Binder variants against a Nudix hydrolase domain-containing protein

The target is a Nudix hydrolase domain-containing protein from Bacteroidota.

Target sequence: MDKTAPINSTEYMNHISIDCVIFGFSNNELKVLLLHLKYSKEYSLPGGFLKYDETLEQAAQRIVKERTGLDNLFLKQFKVFSDPERSKSNKALLDADMAGTDHDKSFFDKRFISVGFYALVDFRKVKPTPDLFSDHCDWVSLNTDVSMLLDHKQIIEKAISTLRLQLSQQPIGLKLLPRKFTMPELQKLYETILGRDLDRRNFQRKMLNYNILDKLKERKTGGAHKSPYLYSFNMERYQKALEDGLSGIW

Starting binder sequence: SKEKARRLIRLALKQFPNDFWGNLILRYMKRENHPYEHVKKFLREFGKIAGRDEVEAAIAEAES

The two are predicted to dock like this:
């Protein structure tokens, strides 16, 4: 019998939930991994609950693996969602005759905060699989309006704004681009996240000044004429930039 | 029938107050007016996965 089945709520801390925003980049679009819930019209973020013997970070990794099959993601905590009204849509599902005389019996009836995490993944290197309560996982464009569980739409919106603010302070792209890439490809990633164009020469100058790239002797072939050089991230310098920060405004 | 489906959902929610996904899905099935056979099928899948033979008691009561 599969013991990874339904959540028995007595094993979990009341009032604390976790939701994970997993970003991928494909076809010049930023996309989020969502679960389509069985028997409903709603999508959800991969989310779940905190066990008594876990850290929040351990729980986030477990939840992503359980709900999507993905593991070894670099999950970053970014905000706690604590609006008292955030669980109100779940309460609207509660029928008065189901609420009956059994006070505080349903884990569902409790107020929850949610600790938000996000990760960036190379969609070519991952193969998400739905869990037992979802019929499929979808990479959904940020421009697509889908019906979402709870406040998950607001969680995604905050994750996007957090990502945009971090572009000026930390390098991005290691997890979203192939191992070898061109400067135009890196620029397109930045432009897609920002939602606007950047000056080509200014972008290249800033990026090279960060000293996080290795210029390769190889050129990308198959273009119409001029073959741009390939680059890769220097892992040590990339990691140091994550720790020390970058400077500049995009 | 619609009433039979709602009765089975009510019986199931009473049996499994602490099973979060079961509760969530059953409440959606009630809101979306899923037919009795959909509720019954879900409960059997849930019971098999959760190791909960009590789902058959709820089904039997709803059919009595």
């Amino acid at each position: 019998m599969d013991k990874t089945a339904p959540i028995n709520s007595t094993e979990y801390m009341n009032h604390i939930s976790i939701d994970c925003v997993i970003f991928g980049f494909s076809n010049n679009e930023l996309k989020v991994l969502l679960l389509h819930l069985k028997y409903s019209k709603e999508y959800s973020l991969p989310g779940g609950f905190l066990k008594y013997d876990e850290t929040l970070e351990q729980a986030a990794q477990r939840i992503v693996k359980e709900r999507t099959g993905l593991d070894n993601l670099f999950l970053k905590q970014f905000k706690v969602f604590s609006d008292p009204e955030r669980s109100k849509s779940n309460k609207a599902l509660l029928d008065a005759d189901m609420a009956g005389t059994d006070h505080d019996k349903s884990f569902f009836d409790k107020r929850f905060i949610s600790v938000g995490f996000y990760a960036l993944v190379d969609f070519r290197k991952v193969k998400p699989t739905p869990d037992l309560f979802s019929d499929h996982c979808d990479w959904v464009s940020l421009n697509t309006d889908v019906s979402m569980l709870l406040d998950h739409k607001q969680i995604i919106e905050k994750a996007i704004s957090t990502l945009r603010l971090q572009l000026s302070q930390q390098p991005i792209g290691l997890k979203l681009l192939p191992r070898k890439f061109t400067m135009p490809e890196l620029q397109k990633l930045y432009e897609t996240i920002l939602g606007r164009d950047l000056d080509r020469r200014n972008f290249q100058r800033k990026m090279l000044n960060y000293n996080i790239l290795d210029k390769l002797k190889e050129r990308k072939t198959g273009g119409a004429h001029k073959s741009p050089y390939l680059y890769s991230f220097n892992m040590e310098r990339y990691q140091k930039a994550l720790e020390d920060g970058l400077s500049g405004i995009w | 029938s619609k009433e039979k489906a709602r009765r089975l959902i009510r019986l199931a929610l009473k049996q499994f107050p602490n099973d979060f996904w079961g509760n969530l899905i059953l409440r959606y099935m009630k809101r979306e007016n899923h037919p009795y056979e959909h509720v019954k099928k879900f409960l059997r899948e849930f019971g098999k996965i959760a190791g909960r033979d009590e789902v058959e008691a709820a089904i039997a009561e709803a059919e009595s």

All structures here are predictions, and each verdict on binding is computed from them rather than measured.

Mutant 1. Phe20→Tyr/Trp21→Ile, in the binder's second helix, is predicted to impair binding. In the starting design, Phe20 lies among the target's Ile7, Phe49, Phe107 and Phe108, while Trp21 meets its Ile7, Arg67 and Phe133. The mutant cannot be placed reliably. An added hydroxyl in oily surroundings or the loss of the indole could be responsible. The start remains the working design.

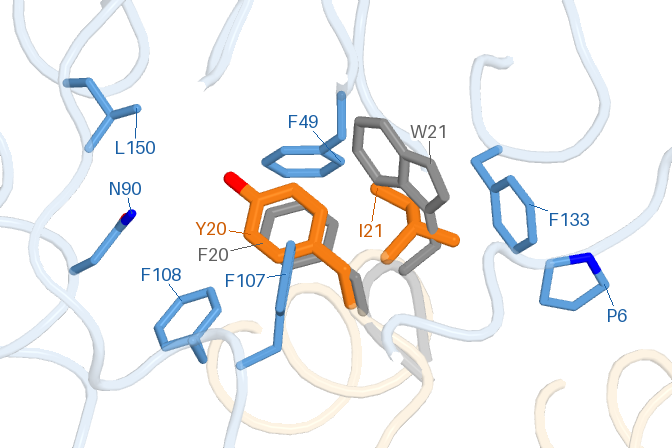
Phe20→Tyr/Trp21→Ile overlaid on the earlier pose, with old side chains gray, new ones orange, and target residues including Phe49, Phe108 and Phe133 blue. Here and below, any dashes link polar atoms that lie close in one sampled model; some don't hold up in repeat predictions, and the text doesn't count them.

Mutant 2. Glu32→Met, also in helix 2, underperforms in silico. The glutamate only grazes target Tyr39 and Lys41, and the mutant's position on the target is uncertain. A negative charge near that lysine may be useful, but such faint contacts explain little.

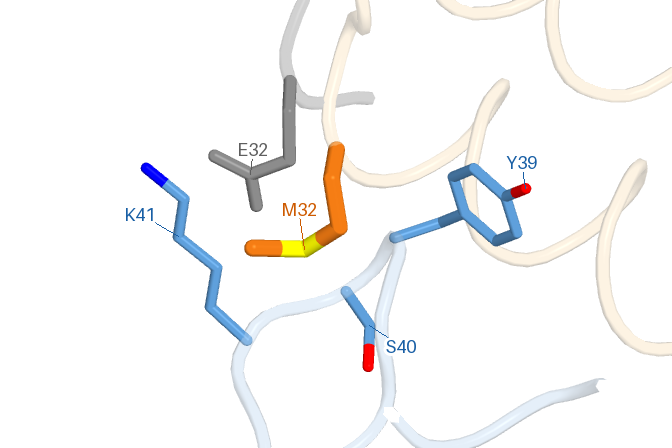
Glu32→Met beside target Tyr39, Ser40 and Lys41.

Mutant 3. With Asn18→Leu/Glu32→Asn/Ile49→Val, computed binding goes down. The binder's loop residue Asn18 hydrogen-bonds to target Ser9, and Ile49 in helix 3 rests against target Ala5, Pro6 and Leu132. Leucine has no polar side-chain group, valine has less reach, and position 32 again loses its charge. No dependable complex emerges to show which matters.

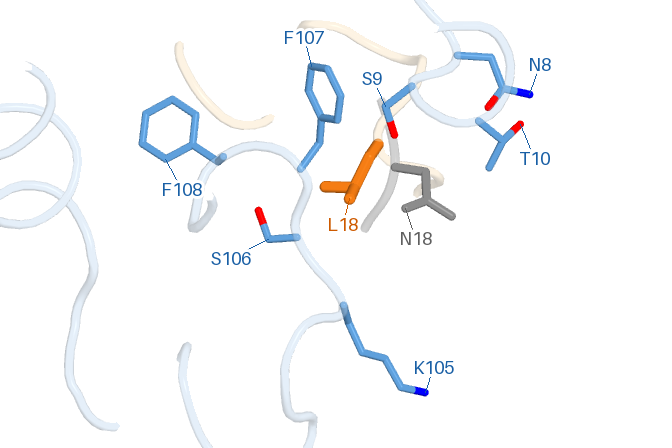
Asn18→Leu overlaid on the earlier pose, near target Ser9, Phe107 and Phe108.

Mutant 4. Arg27→Leu/Lys30→Tyr greatly increases predicted affinity. The old helix 2 residues form salt bridges, Arg27 with target Asp109 and Lys30 with target Asp95 and Asp97. Now Leu27 nestles among the target's Leu93, Leu94, Met98 and Phe108, and Tyr30 lies against its Asp97 and Met98. Covering this largely hydrophobic patch seems to outweigh losing the salt bridges and two backbone pairings, with target Ile7 and Ser9. Neither change is tested alone, and both enter the working design.

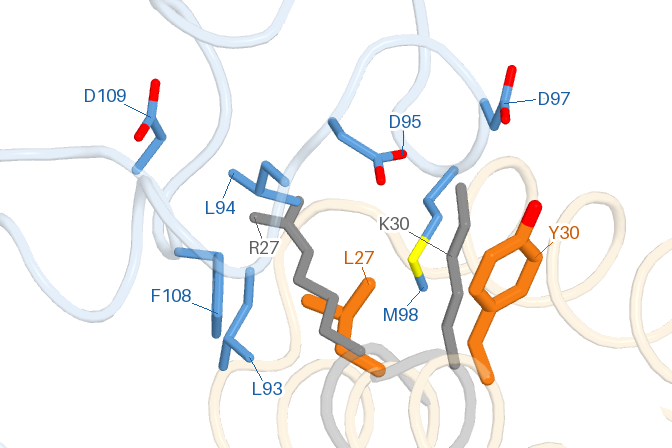
Arg27→Leu/Lys30→Tyr among target Leu93, Leu94, Asp97, Met98 and Phe108.

Mutant 5. Asp19→Leu/His34→Trp/Ala50→Leu underperforms by a wide margin in silico. In the binder's loops, Leu19 loses the aspartate's hydrogen bond to the backbone of target Ile7, while Trp34 gains one to the backbone of target Tyr39. In helix 3, Leu50 fails to keep alanine's contact with target Pro6. Binder Leu27 also parts from target Phe108, suggesting that the changes disturb how the binder sits.

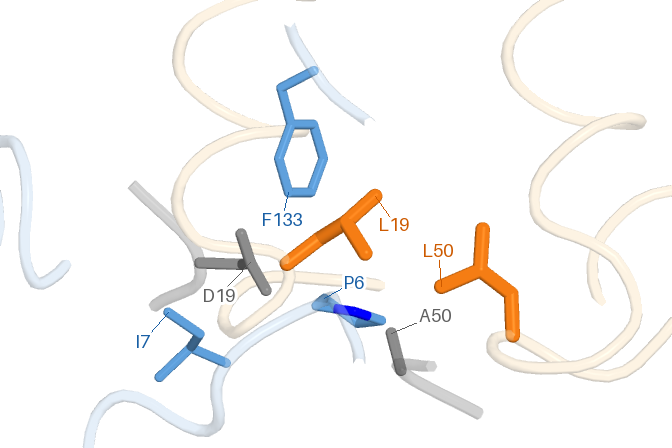
Asp19→Leu/Ala50→Leu with target Pro6, Ile7 and Phe133.

Mutant 6. For Arg10→Asn/Asn18→Phe/Leu27→Trp, predicted affinity decreases sharply. Arg10, in helix 1, has only marginal contact beforehand, but Asn18 hydrogen-bonds to the backbone of target Phe107 and Leu27 occupies the hydrophobic patch. Phenylalanine's side chain cannot make such a bond, and tryptophan may be too bulky for the patch. Both ideas are tentative, since the mutant has no well-defined placement.

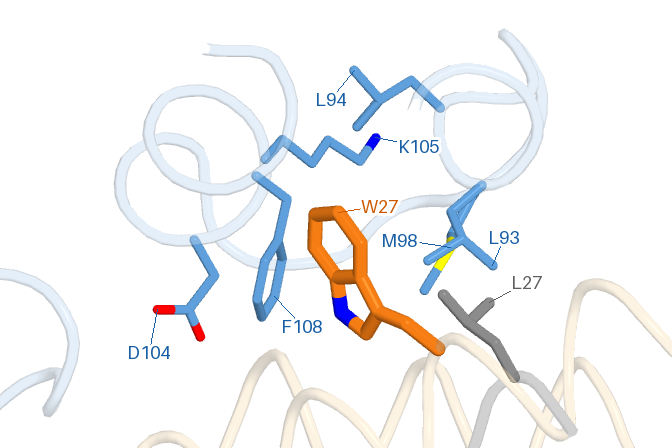
Leu27→Trp with target Leu93, Leu94, Met98 and Phe108.

Mutant 7. Met29→Ala is predicted to impair binding severely. The methionine reaches from helix 2 to target Tyr39, and with alanine the complex is no longer modelled with confidence. In this sequence, the longer side chain may help to steady the binder against the ring. The working design keeps Met29.

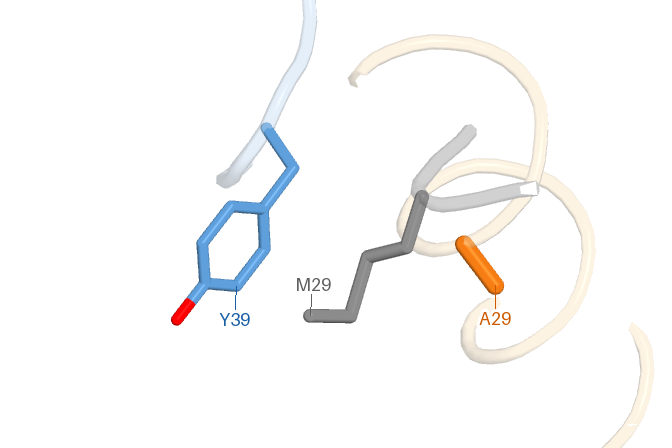
Met29→Ala overlaid on the earlier pose, next to target Tyr39.

Mutant 8. Asp19→Asn/Glu32→His/Glu45→Pro sends computed binding far down. Binder residue 19 trades target Pro6 and the Ile7 hydrogen bond for contact with target Phe133, and His32 finds no lasting partner. Pro45 touches target Leu132 but probably strains helix 3. Binder Leu24 and Leu27 both lose target Phe108, so the cost may extend beyond the changed sites.

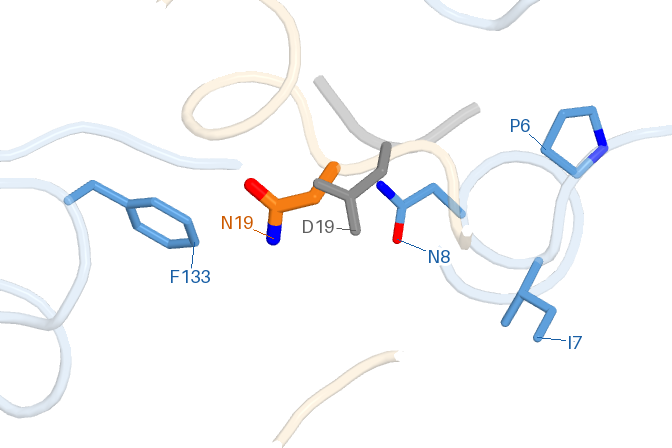
Asp19→Asn near target Pro6, Ile7 and Phe133.

Mutant 9. His34→Val strongly outperforms the working design in silico and is carried forward. Either residue in this loop touches target Tyr39. The new contacts arise elsewhere: binder Leu13 meets target Met98, binder Glu45 meets target Leu132, and binder Pro17 forms a backbone hydrogen bond with target Phe107. A compact, nonpolar side chain beside the tyrosine may let the whole binder settle more closely.

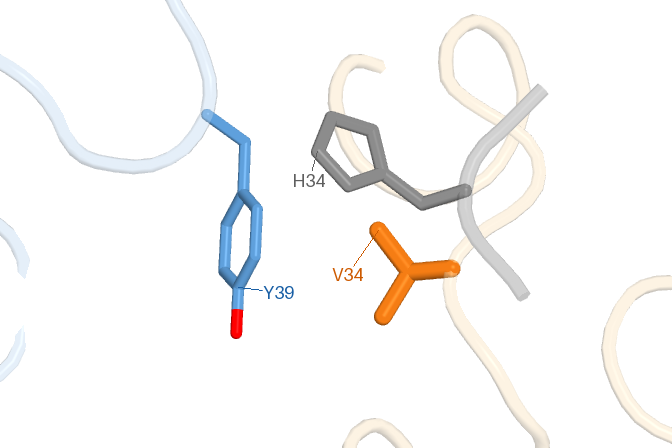
His34→Val beside target Tyr39.

Mutant 10. With Met29→Ala/Arg52→Asp/Asp53→Glu, computed binding goes up, and all three changes join the working design. Ala29 still touches target Tyr39, while positions 52 and 53 in helix 4 make no persistent target contact before or after. Binder Leu13 gains target His103, and binder Tyr28 lies against target Glu42 instead of hydrogen-bonding to it. The contacts do not explain the contrast with mutant 7. Val34 or the more negative helix 4 may make alanine acceptable.

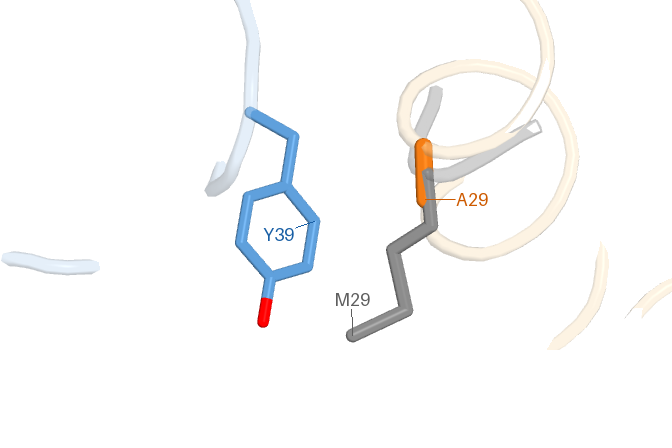
Met29→Ala beside target Tyr39.

Mutant 11. Tyr30→His/Phe42→Val brings a large decrease in predicted affinity. His30 keeps target Asp97 and Met98 as neighbours, but offers a smaller, more polar ring. In helix 3, Val42 touches target Tyr39 in place of Leu132 and Phe133, and binder Ile25 loses that tyrosine. Reduced aromatic coverage at either site could account for the drop.

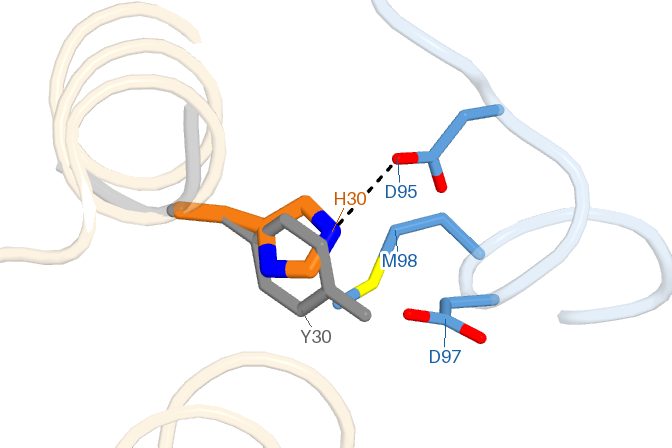
Tyr30→His with target Asp95, Asp97 and Met98.

Mutant 12. Pro17→Arg/Phe20→Met/Gly22→Tyr underperforms in silico. Arg17 loses the proline's light touch on a target loop. Met20 retains target Phe49 but exchanges target Asn90 and Phe108 for Phe107. Tyr22, like glycine, hardly reaches target Phe133, so it appears to add bulk to helix 2 with little return.

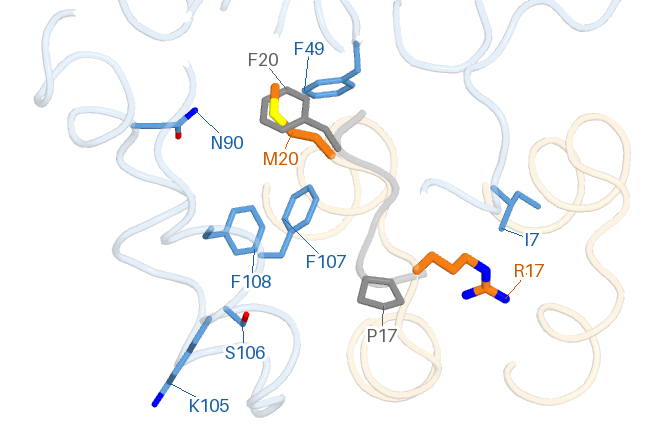
Pro17→Arg/Phe20→Met near target Phe49, Asn90, Phe107 and Phe108.

Mutant 13. Phe20→Pro/Trp21→Met/Leu27→Arg is predicted to impair binding. Trp21 hydrogen-bonds to the backbone of target Gly47 and touches target Leu149, and methionine does neither. Pro20 gives up target Asn90 and Phe108 for Phe107, while Arg27 loses target Leu93 and Met98 without recovering its original salt bridge. Together, the changes seem to thin the hydrophobic face of helix 2.

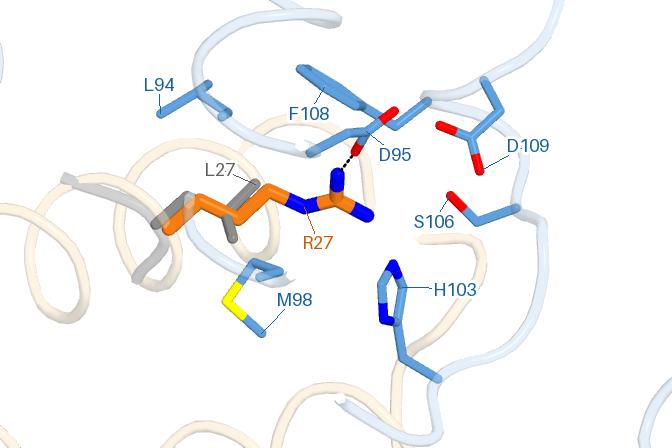
Leu27→Arg with target Leu94, Met98, Phe108 and Asp109.

Mutant 14. With Trp21→Asn/Leu24→Met/Phe46→Met, computed binding goes down steeply. Asn21 keeps only target Phe133, losing the tryptophan's contacts with target Gly47, Arg67 and Leu149. Met24 also lets go of Leu149, and Met46 in helix 3 loses Phe133. This fits a need for a large ring at position 21, although Trp21 is never changed alone.

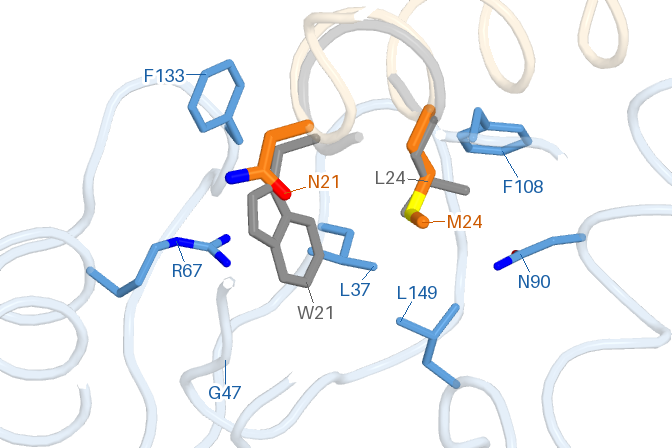
Trp21→Asn/Leu24→Met among target Gly47, Arg67, Phe108, Phe133 and Leu149.

Mutant 15. Ala29→Pro greatly decreases predicted affinity. Alanine sits against target Tyr39, whereas the proline mutant has no trustworthy bound arrangement. Proline lacks the backbone amide hydrogen that a helix uses, so distortion of helix 2 is a likely cause.

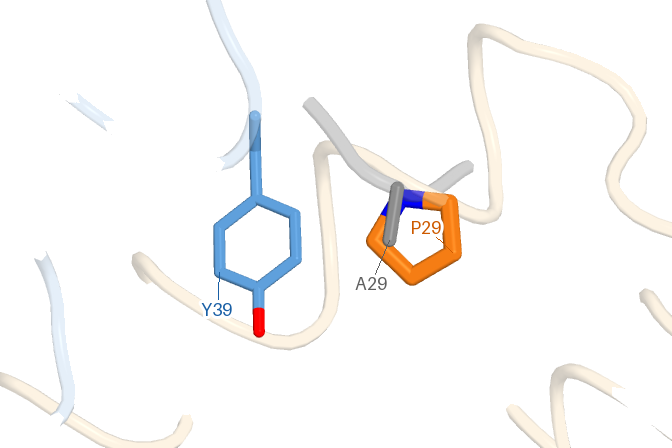
Ala29→Pro next to target Tyr39.

Mutant 16. Pro17→Thr/Ile25→Gln/Tyr28→Phe underperforms heavily in silico. Thr17 adds a hydrogen bond with target Ser106. In helix 2, Gln25 keeps the isoleucine's neighbours, target Lys38, Tyr39 and Phe133, and Phe28 loses target Glu42. A polar amide between aromatic rings or the missing hydroxyl could be costly, but these modest contact differences leave the size of the drop unexplained.

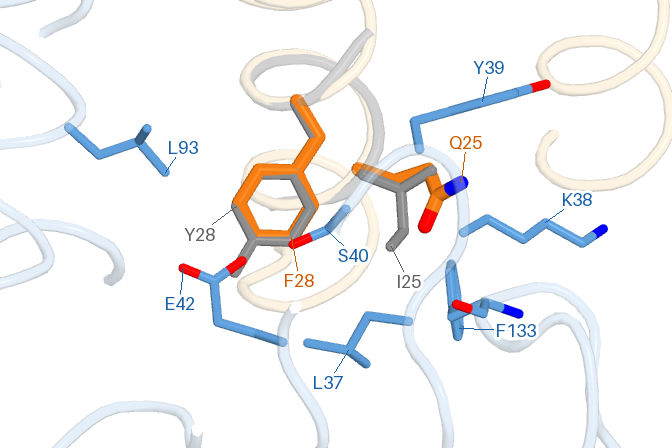
Ile25→Gln/Tyr28→Phe with target Lys38, Tyr39, Glu42 and Phe133.

Mutant 17. Leu24→Ile/Ile25→Thr/Tyr28→Asn leaves predicted affinity about the same. Ile24 retains only target Phe108, and Thr25 only target Tyr39. Asn28 gives up most of the tyrosine's contacts but hydrogen-bonds to the backbone of target Lys38, which may offset the smaller contact surface. The working design stays as it is.

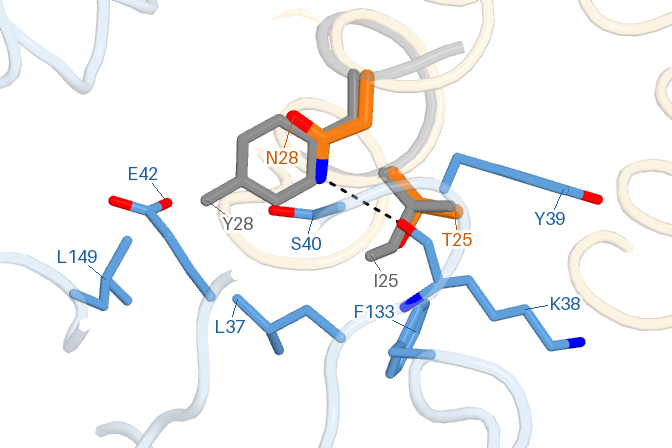
Ile25→Thr/Tyr28→Asn with target Leu37, Lys38, Tyr39 and Glu42.

The best design overall is mutant 10, which far outperforms the start in silico and has a confidently modelled interface. It carries Arg27→Leu/Met29→Ala/Lys30→Tyr/His34→Val/Arg52→Asp/Asp53→Glu.

Final binder sequence: SKEKARRLIRLALKQFPNDFWGNLILLYAYRENVPYEHVKKFLREFGKIAGDEEVEAAIAEAES

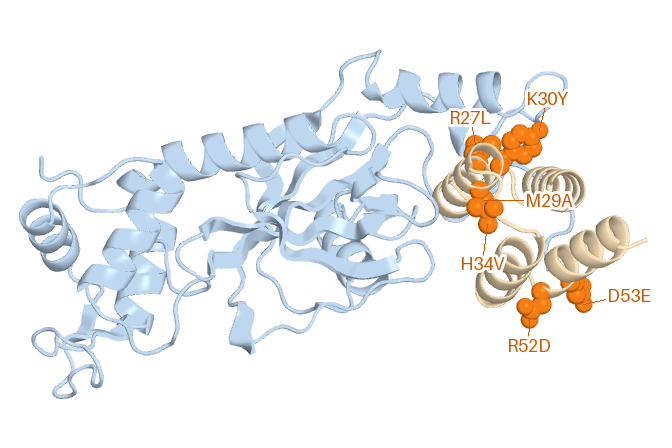
The final complex, with the target pale blue, the binder pale orange and the side chains that differ from the start as orange spheres.

Against this target, the predictions favor a mostly hydrophobic and aromatic face on binder helix 2. Phe20 meets target Phe49 and Phe108, Trp21 combines broad packing with a hydrogen bond to target Gly47, and Leu24 spans target Phe108 and Leu149. Leu27 and Tyr30, as a pair, suit the patch around target Met98 much better than salt-bridging residues do. From helix 3, Phe42 and Phe46 cover target Leu132 and Phe133. Most of these preferences rest on grouped changes.

Around target Tyr39, the clearest predicted preference is for compact, nonpolar valine over histidine at binder position 34. Binder Ile25 and Tyr28 fit here, though smaller polar residues do about as well in one combination. Alanine at position 29 is tolerated only alongside other changes.

The predictions argue against proline within the contacting helices, against shrinking the aromatic residues at binder positions 20, 21, 30, 42 and 46, and against a charged or very bulky side chain at 27. They also favor keeping binder Glu32, whose replacement by methionine lowers computed binding even though it scarcely meets the target.